Student: The target is a DUF4142 domain-containing protein from Nostocales.

Target sequence: MQNQTKTIQKIVGGFLGVASASVFISLPGLAQANLNSHNSNTSKQSVIAQMSSPGGSMSNPSRNSTPGGGTMSAPTRNSTSSTTNLDTEFITKAAQSDMTEIQTSKLALQKSRNKSVRDYAQMMIKHHTESSRELKPIAQSKKVALPTTIGPDNTTLLESLKKVSGSQFDQAYMQGQVEAHTKTEAEYQKYLDQGEDPQLKAFATKILPLVTQHREMAQKMVATR

Starting minibinder sequence: SQTDDLRELTEENGFSEDMIDFFVGKLARLMRRHAAGGDLAEIEASSQELAEMIEFQVEINNQ

This is the structural model for those sequences.
């Protein structure tokens, strides 16, 4: 059962041959040479990670309210970093995205008879559950309370999905997945561009490639309908 | 061929047809980019990500 990992990696990576082995050993660059487990675990891993869901709060405008006299070169001697508004915003949006994906995908398992939609929904539930499991200790360490609701935009999405059935449900769900993952990619990229917390950046680096692949999968499924 | 092997593996593990087509198509694109002299480090990273998604779906299907 679990020995398929080596088989899968041989099939998927075998065309790379000896050149692949060389590159695996010496990749300090951006190119995602996941050669060293230490480095590859942080940015290039499409590791099993939970996905974020559509929606969540929009940007907090306070981002620009702190640049007094340029960047703070503050005499903050206590290097214990404070949680920023951007950190809280990202954690909240990521958690709400996970919750929304779990809820809409559970609905898909209730309403869809299409195997492809159901398989996609199962992947979403598992990935978002695992992503939330990883996010929770980070939020706790930064004293950010995780949201208990999915928020109004995500609630509207969920309610609209409940109103359709059959192939109309399948189409609405999968199109919604394209839109949700596009939004989540933007939220994760924003944090990677502007965020400063090393744990959150590591989390976002690990999750974002998987979010992208889930959007691509949803796009292909929409195109083949 | 590697794409035929992947199709067989995904079929044996109960992947939906859309997922099979997605994963096989993505592998084929990576192989074409490699044959065309594409960025080797980028191709290797993408290959690793692809393998991990397939492994994850196998785990889901076997639960």
């Amino acid at each position: 059962m679990q020995n398929q990992t080596k088989t899968i990696q041989k099939i998927v990576g075998g065309f790379l041959g000896v050149a692949s082995a060389s590159v695996f050993i010496s990749l300090p660059g951006l190119a995602q040479a996941n050669l060293n487990s230490h480095n590859s675990n942080t940015s290039k891993q499409s590791v099993i990670a939970q996905m974020s869901s559509p929606g969540g709060s929009m940007s907090n405008p306070s981002r620009n309210s702190t640049p007094g006299g340029g960047t703070m070169s503050a005499p903050t001697r206590n290097s214990t970093s404070s949680t920023t508004n951007l950190d809280t915003e990202f954690i909240t949006k990521a958690a709400q995205s996970d919750m929304t994906e779990i809820q809409t995908s559970k609905l898909a398992l209730q309403k869809s008879r299409n195997k492809s939609v159901r398989d996609y929904a199962q992947m979403m539930i598992k990935h978002h559950t695992e992503s939330s499991r990883e996010l929770k200790p980070i939020a706790q360490s930064k004293k950010v309370a995780l949201p208990t609701t999915i928020g109004p935009d995500n609630t509207t999405l969920l309610e609209s999905l409940k109103k359709v059935s059959g192939s109309q449900f399948d189409q609405a769900y999968m199109q919604g997945q394209v839109e949700a993952h596009t939004k989540t990619e933007a939220e994760y990229q924003k944090y990677l561009d502007q965020g400063e917390d090393p744990q959150l950046k590591a989390f976002a680096t690990k999750i974002l490639p998987l979010v992208t692949q889930h959007r691509e999968m949803a796009q292909k499924m929409v195109a083949t309908r | 061929s590697q794409t035929d092997d992947l199709r067989e593996l995904t079929e044996e593990n109960g992947f939906s047809e859309d997922m099979i087509d997605f994963f096989v198509g993505k592998l084929a694109r990576l192989m074409r980019r490699h044959a065309a002299g594409g960025d080797l480090a980028e191709i290797e990273a993408s290959s690793q990500e692809l393998a991990e998604m397939i492994e994850f779906q196998v785990e889901i299907n076997n639960q």

All structures and binding outcomes here are computed rather than measured.

I'm thinking about E59I for the binder. Is it worth it?

Tutor: Probably not; binding is predicted to fall below that of the starting design, which stays our reference. The binder's Glu59, in helix 3, lies against target Lys126 and forms a salt bridge with it. Isoleucine has no charge and finds no lasting contact, which may explain the drop.

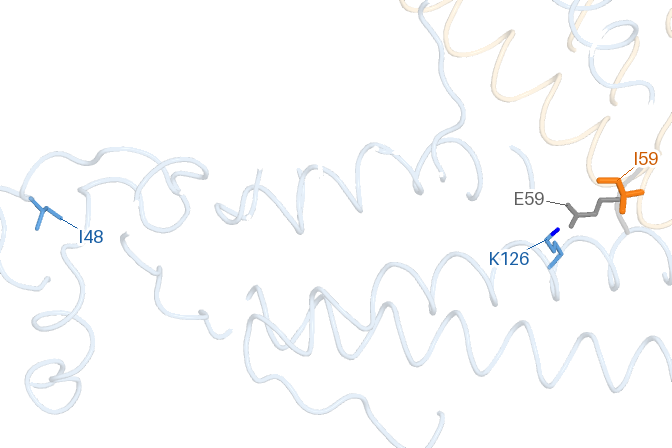
E59I near target Ile48 and Lys126, with the old side chain gray, the new one orange and target residues blue. Each close-up shows one of several predicted models, with close polar atoms joined by dashes; some don't hold up in repeat predictions, and the text doesn't count them.

Student: Consider E55D. Does it raise, lower or preserve binding?

Tutor: It is predicted to preserve it, so the reference stands. Glu55 in helix 3 touches target Thr5 and Ile8 and hydrogen-bonds to Gln9. The shorter aspartate reaches only Thr5, but a new hydrogen bond there may compensate.

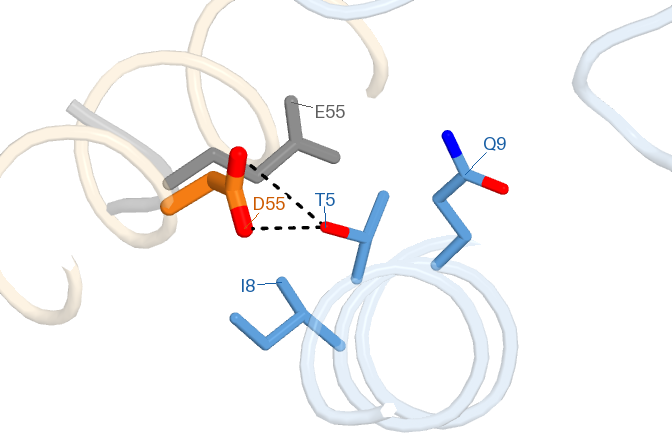
E55D with target Thr5, Ile8 and Gln9.

Student: Could I60T boost the binder's affinity?

Tutor: No, weaker binding is expected. Ile60, late in helix 3, rests on target Gln122, Met123 and Lys126. The smaller, more polar threonine keeps only Gln122, and the binder's Glu59 loses its salt bridge to Lys126. Nonpolar bulk seems to hold this end of the helix in place.

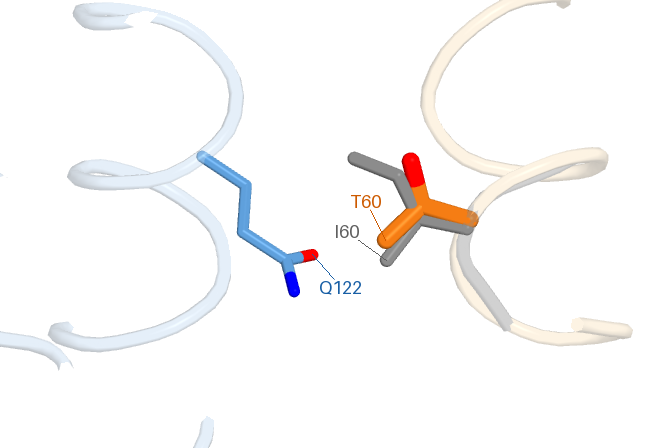
I60T beside target Gln122, with the old binder laid onto the new pose.

Student: Would D18S be worth making?

Tutor: Probably not; predicted binding falls sharply. Asp18 in helix 2 hydrogen-bonds to target Ser116 and touches Met221, while serine holds neither. The pose shifts, and the binder's Ser16 loses its hydrogen bonds to target Asp119, suggesting that position 18 anchors the neighboring loop too.

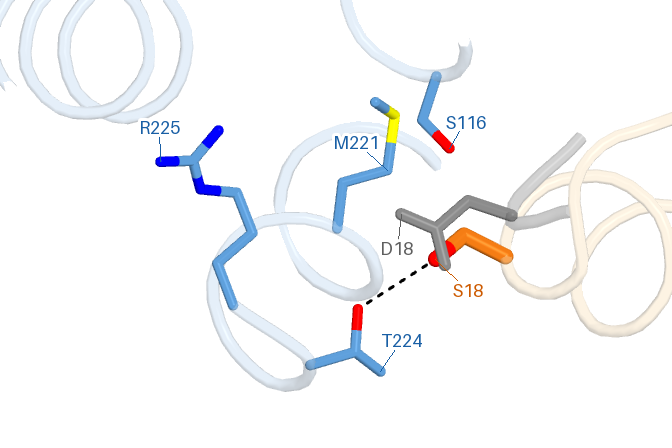
D18S with target Ser116, Met221, Thr224 and Arg225.

Student: Does F15L raise, lower or preserve binding?

Tutor: It preserves it, by prediction. The binder's Phe15, in the loop after helix 1, only grazes target Lys115 and Asp119, and leucine grazes Lys115 alone. Some backbone hydrogen bonds disappear while packing appears elsewhere, including binder Met19 against target Tyr120. These may cancel out, and the reference keeps phenylalanine.

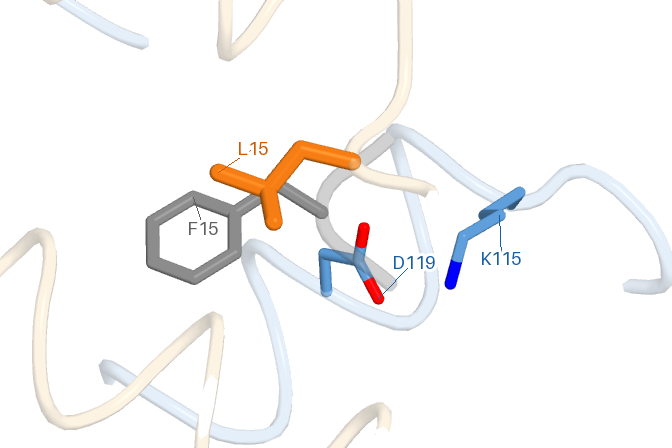
F15L with target Lys115 and Asp119.

Student: Could A45P strengthen binding?

Tutor: No, a large loss is predicted. The binder's Ala45 has no stable contact with the target, yet the variant cannot be placed with confidence. Proline lacks the backbone hydrogen that a helix needs, so it probably distorts helix 3, which carries much of the interface.

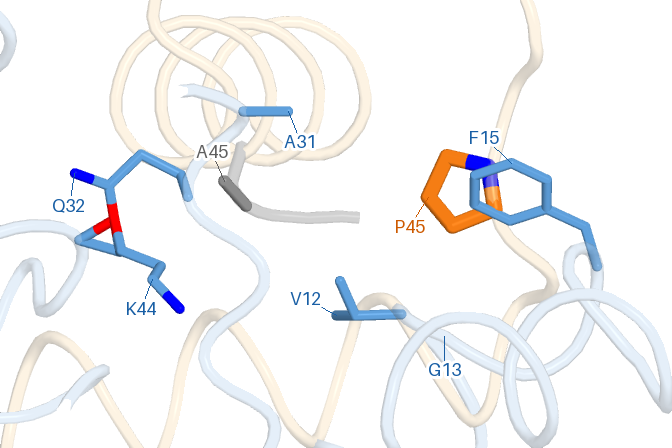
A45P laid onto the earlier design's pose, near target Val12, Gly13 and Phe15.

Student: I'm thinking about Q57M. Is it worth it?

Tutor: Probably not; binding is expected to weaken. Gln57 in helix 3 sits against target Met123, whereas methionine settles on nothing. The binder shifts, and its Ser16 loses hold of target Asp119. A more hydrophobic side chain does not necessarily pack better, even beside a hydrophobic partner.

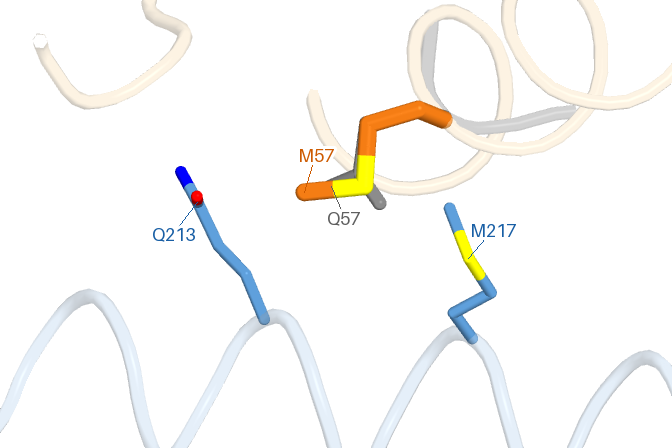
Q57M near target Gln213 and Met217, with the old binder laid onto the new pose.

Student: Consider L30G. Which way does binding go?

Tutor: Steeply down, in the prediction. Leu30 in helix 2 leans on the target's Phe15, and with glycine no reliable pose emerges. Glycine removes that contact and tends to loosen helices, and either effect could matter in this reference.

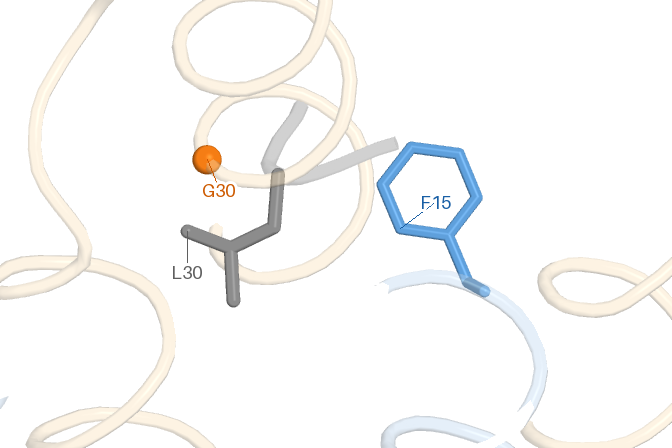
L30G beside target Phe15.

Student: Could A41E boost binding?

Tutor: No, computed binding stays level. Neither alanine nor glutamate at this helix 3 position engages the target steadily. Binder Ser16 loosens on target Asp119, and binder Gln57 leaves target Met123, without apparent cost. The reference is still the starting design.

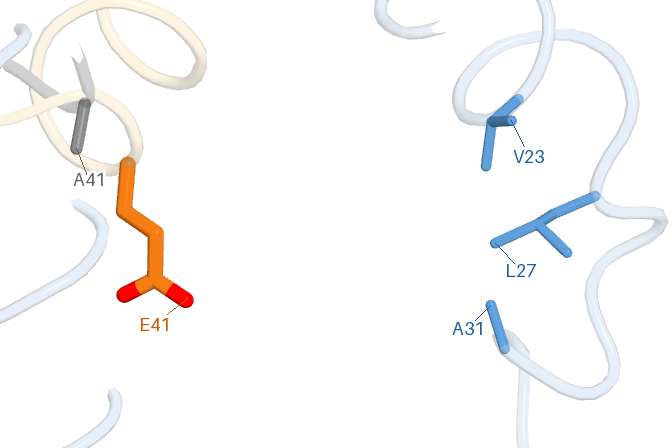
A41E with target Val23, Leu27 and Ala31.

Student: Is F56S worth making?

Tutor: Probably, yes. A gain in binding is predicted. Phe56 in helix 3 lies against target Lys126 and His127. Serine instead hydrogen-bonds to His127, and binder Met53 comes onto target Met123, although binder Ser16 and Glu59 give up some contact. A small polar group may suit these polar neighbors better than a bulky ring. This variant becomes the reference.

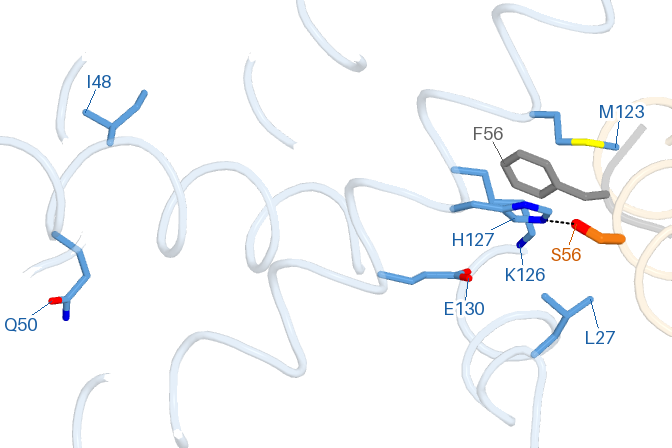
F56S with target Met123, Lys126, His127 and Glu130.

Student: Consider D18E. Does it raise, lower or preserve binding?

Tutor: It raises predicted binding. Glutamate keeps aspartate's contacts with target Ser116 and Met221, and adds a hydrogen bond to Thr224 and a salt bridge with Arg225. Binder Met53 also gains target Leu210. Reach and charge plausibly explain the order here: serine falls short, aspartate engages and glutamate extends further. The reference now carries F56S and D18E.

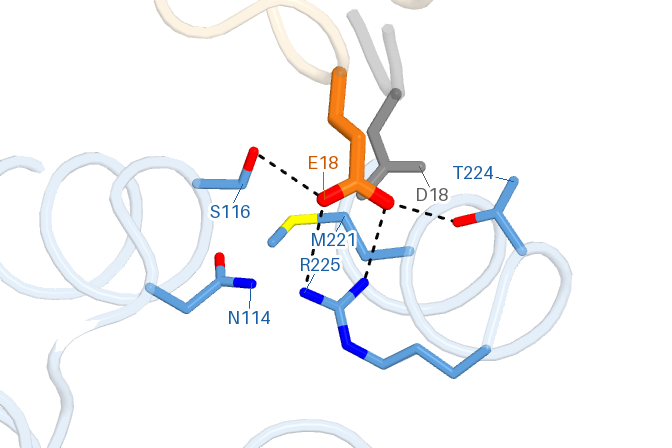
D18E with target Ser116, Met221, Thr224 and Arg225.

Student: Could E52Q improve affinity?

Tutor: No, it is expected to stay level. Neither Glu52 in helix 3 nor its glutamine replacement has a lasting partner on the target, so the charge seems to matter little. The change is not kept.

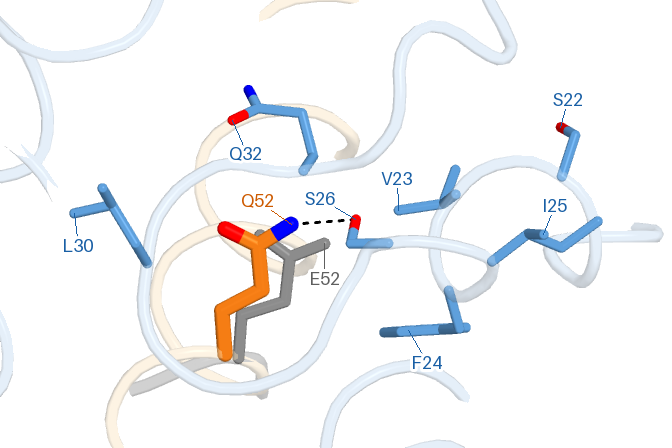
E52Q near target Ser22, Val23 and Phe24.

Student: What about L30G on the present reference? Is it worth it?

Tutor: Not for binding; no difference is expected. The binder's Leu30 now only brushes target Phe15, as does glycine. Other contacts rearrange: binder Glu49 gains a hydrogen bond to target Gln213, while binder Ser47 loses its bond to the backbone of target Val12. The same change has a large predicted cost in the starting design, so this reference may depend less on position 30. Leucine stays.

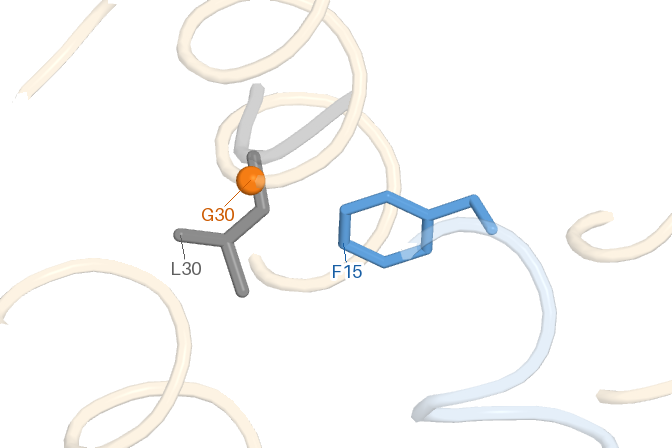
L30G and the target's Phe15.

Student: Does L30F raise, lower or preserve binding?

Tutor: It is predicted to preserve it. The larger ring makes fuller contact with target Phe15 than leucine does, but binder Ser47 again loses its hydrogen bond to target Val12. With glycine and phenylalanine both tolerated, size here seems unimportant in this reference, which is unchanged.

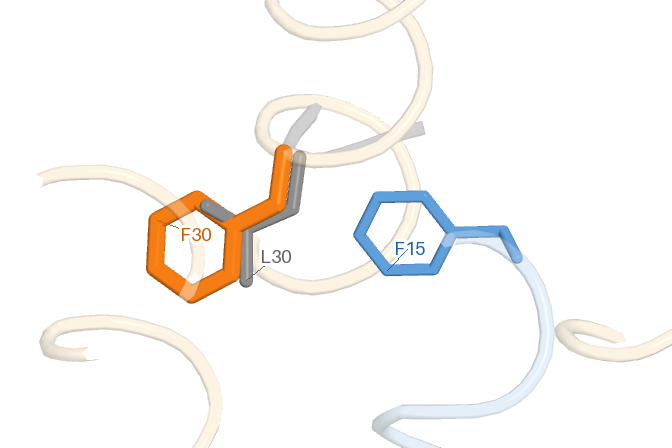
L30F beside target Phe15.

Student: Could E49D boost binding?

Tutor: No, modelled binding stays about the same. Glu49 in helix 3 rests on target Pro209. Aspartate trades that for a backbone hydrogen bond with target Gln213, which also gains a bond from binder Lys26. The exchange looks even and is not carried forward.

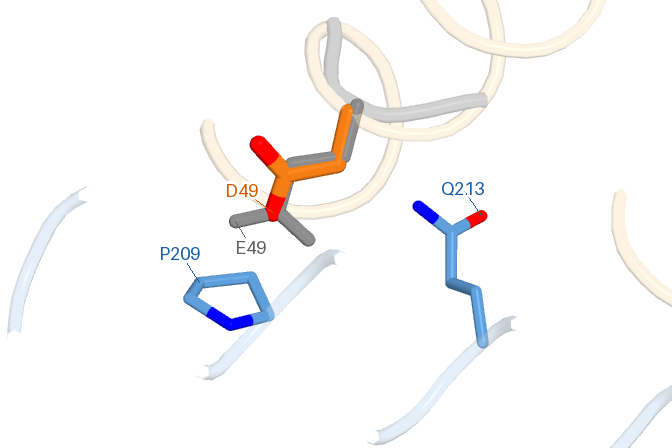
E49D with target Pro209 and Gln213.

Student: I'm thinking about E49L instead. Is it worth it?

Tutor: Probably, yes; stronger binding is predicted. Leucine keeps the contact with target Pro209 and extends it to Leu210. Both are nonpolar, so a hydrocarbon side chain plausibly fits better than either acid. Binder Ser56 also gains contact with target Lys126. Binder Lys26 bonds to target Gln213, but it does so with E49D too, so that alone is unlikely to explain the gain. E49L joins the reference.

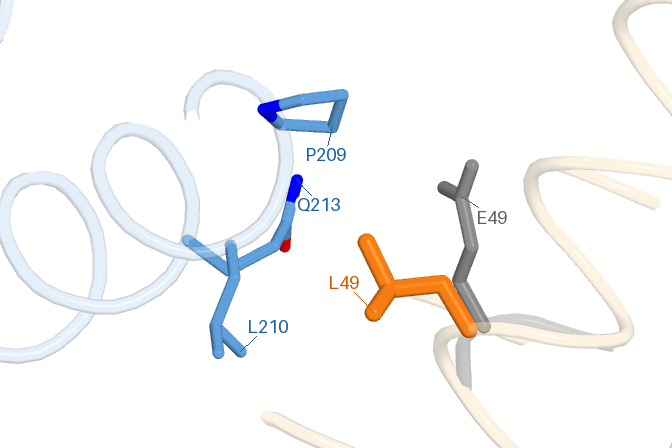
E49L with target Pro209, Leu210 and Gln213.

Student: Consider I54R. What happens to binding?

Tutor: It is predicted to fall a long way. Ile54 in helix 3 nestles against target Ile8, and the arginine variant has no dependable pose. A long, charged side chain is probably hard to bury against this hydrophobic stretch of the target.

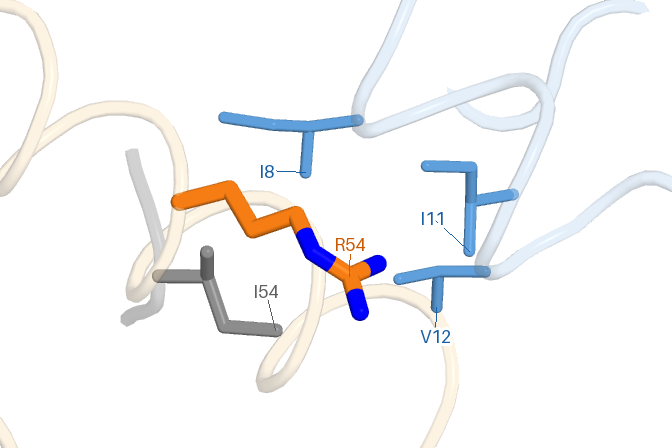
I54R laid onto the earlier design's pose, with target Ile8, Ile11 and Val12.

Student: Could D5R strengthen binding?

Tutor: No, binding is expected to hold level. Aspartate and arginine at this helix 1 position both lie against target Ile11, a contact that seems indifferent to the sign of the charge. Binder Ser16 regains a hydrogen bond to target Asp119, and binder Leu30 closes on target Phe15, without a predicted benefit. The reference keeps Asp5.

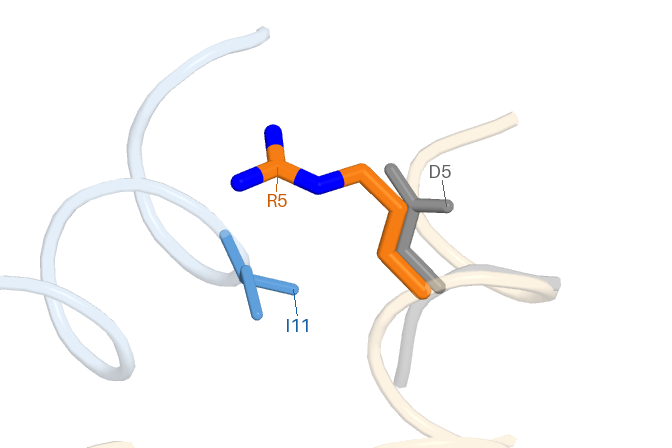
D5R beside target Ile11.

Student: Which design ranks best overall?

Tutor: The one combining D18E, E49L and F56S. Its predicted binding is far better than the starting design's, and its interface is modelled with confidence.

Final sequence: SQTDDLRELTEENGFSEEMIDFFVGKLARLMRRHAAGGDLAEIEASSQLLAEMIESQVEINNQ

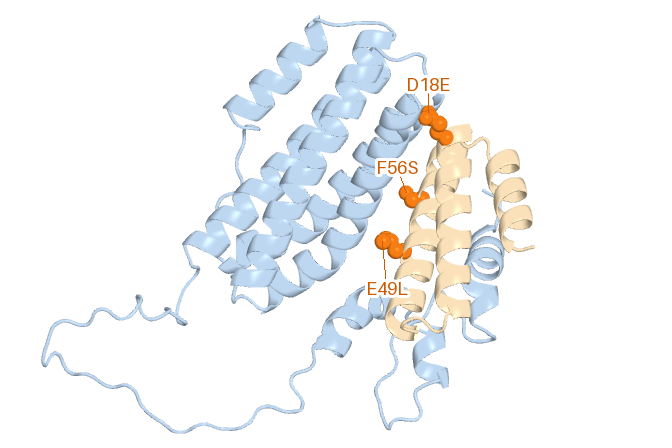
The final complex, with the target pale blue, the binder pale orange and the side chains changed by D18E, E49L and F56S as orange spheres.

Student: What does this target want from a binder?

Tutor: The predictions favor nonpolar cover for the target's Ile8, Ile11, Val12 and Phe15, supplied by binder Leu6, Leu9, Leu27, Met31, Leu50 and Ile54. Binder Met19, Phe22 and Phe23 similarly cover target Met217. Of these binder positions only 54 is varied, so the roles of the others are inferred from contacts.

Around that packing, they favor a long acidic side chain at binder position 18 that reaches target Thr224 and Arg225, leucine at 49 against target Pro209 and Leu210, and a small hydrogen-bonding residue at 56 beside target His127. They also favor keeping the binder's Gln57, Glu59 and Ile60, near target Met123 and Lys126.

They disfavor proline at binder position 45, arginine at 54 and serine at 18. Glycine at 30 is risky, since its effect depends on the rest of the design. The changes at binder positions 5, 15, 41, 52 and 55 leave predicted binding about level, so those sites appear to allow more freedom.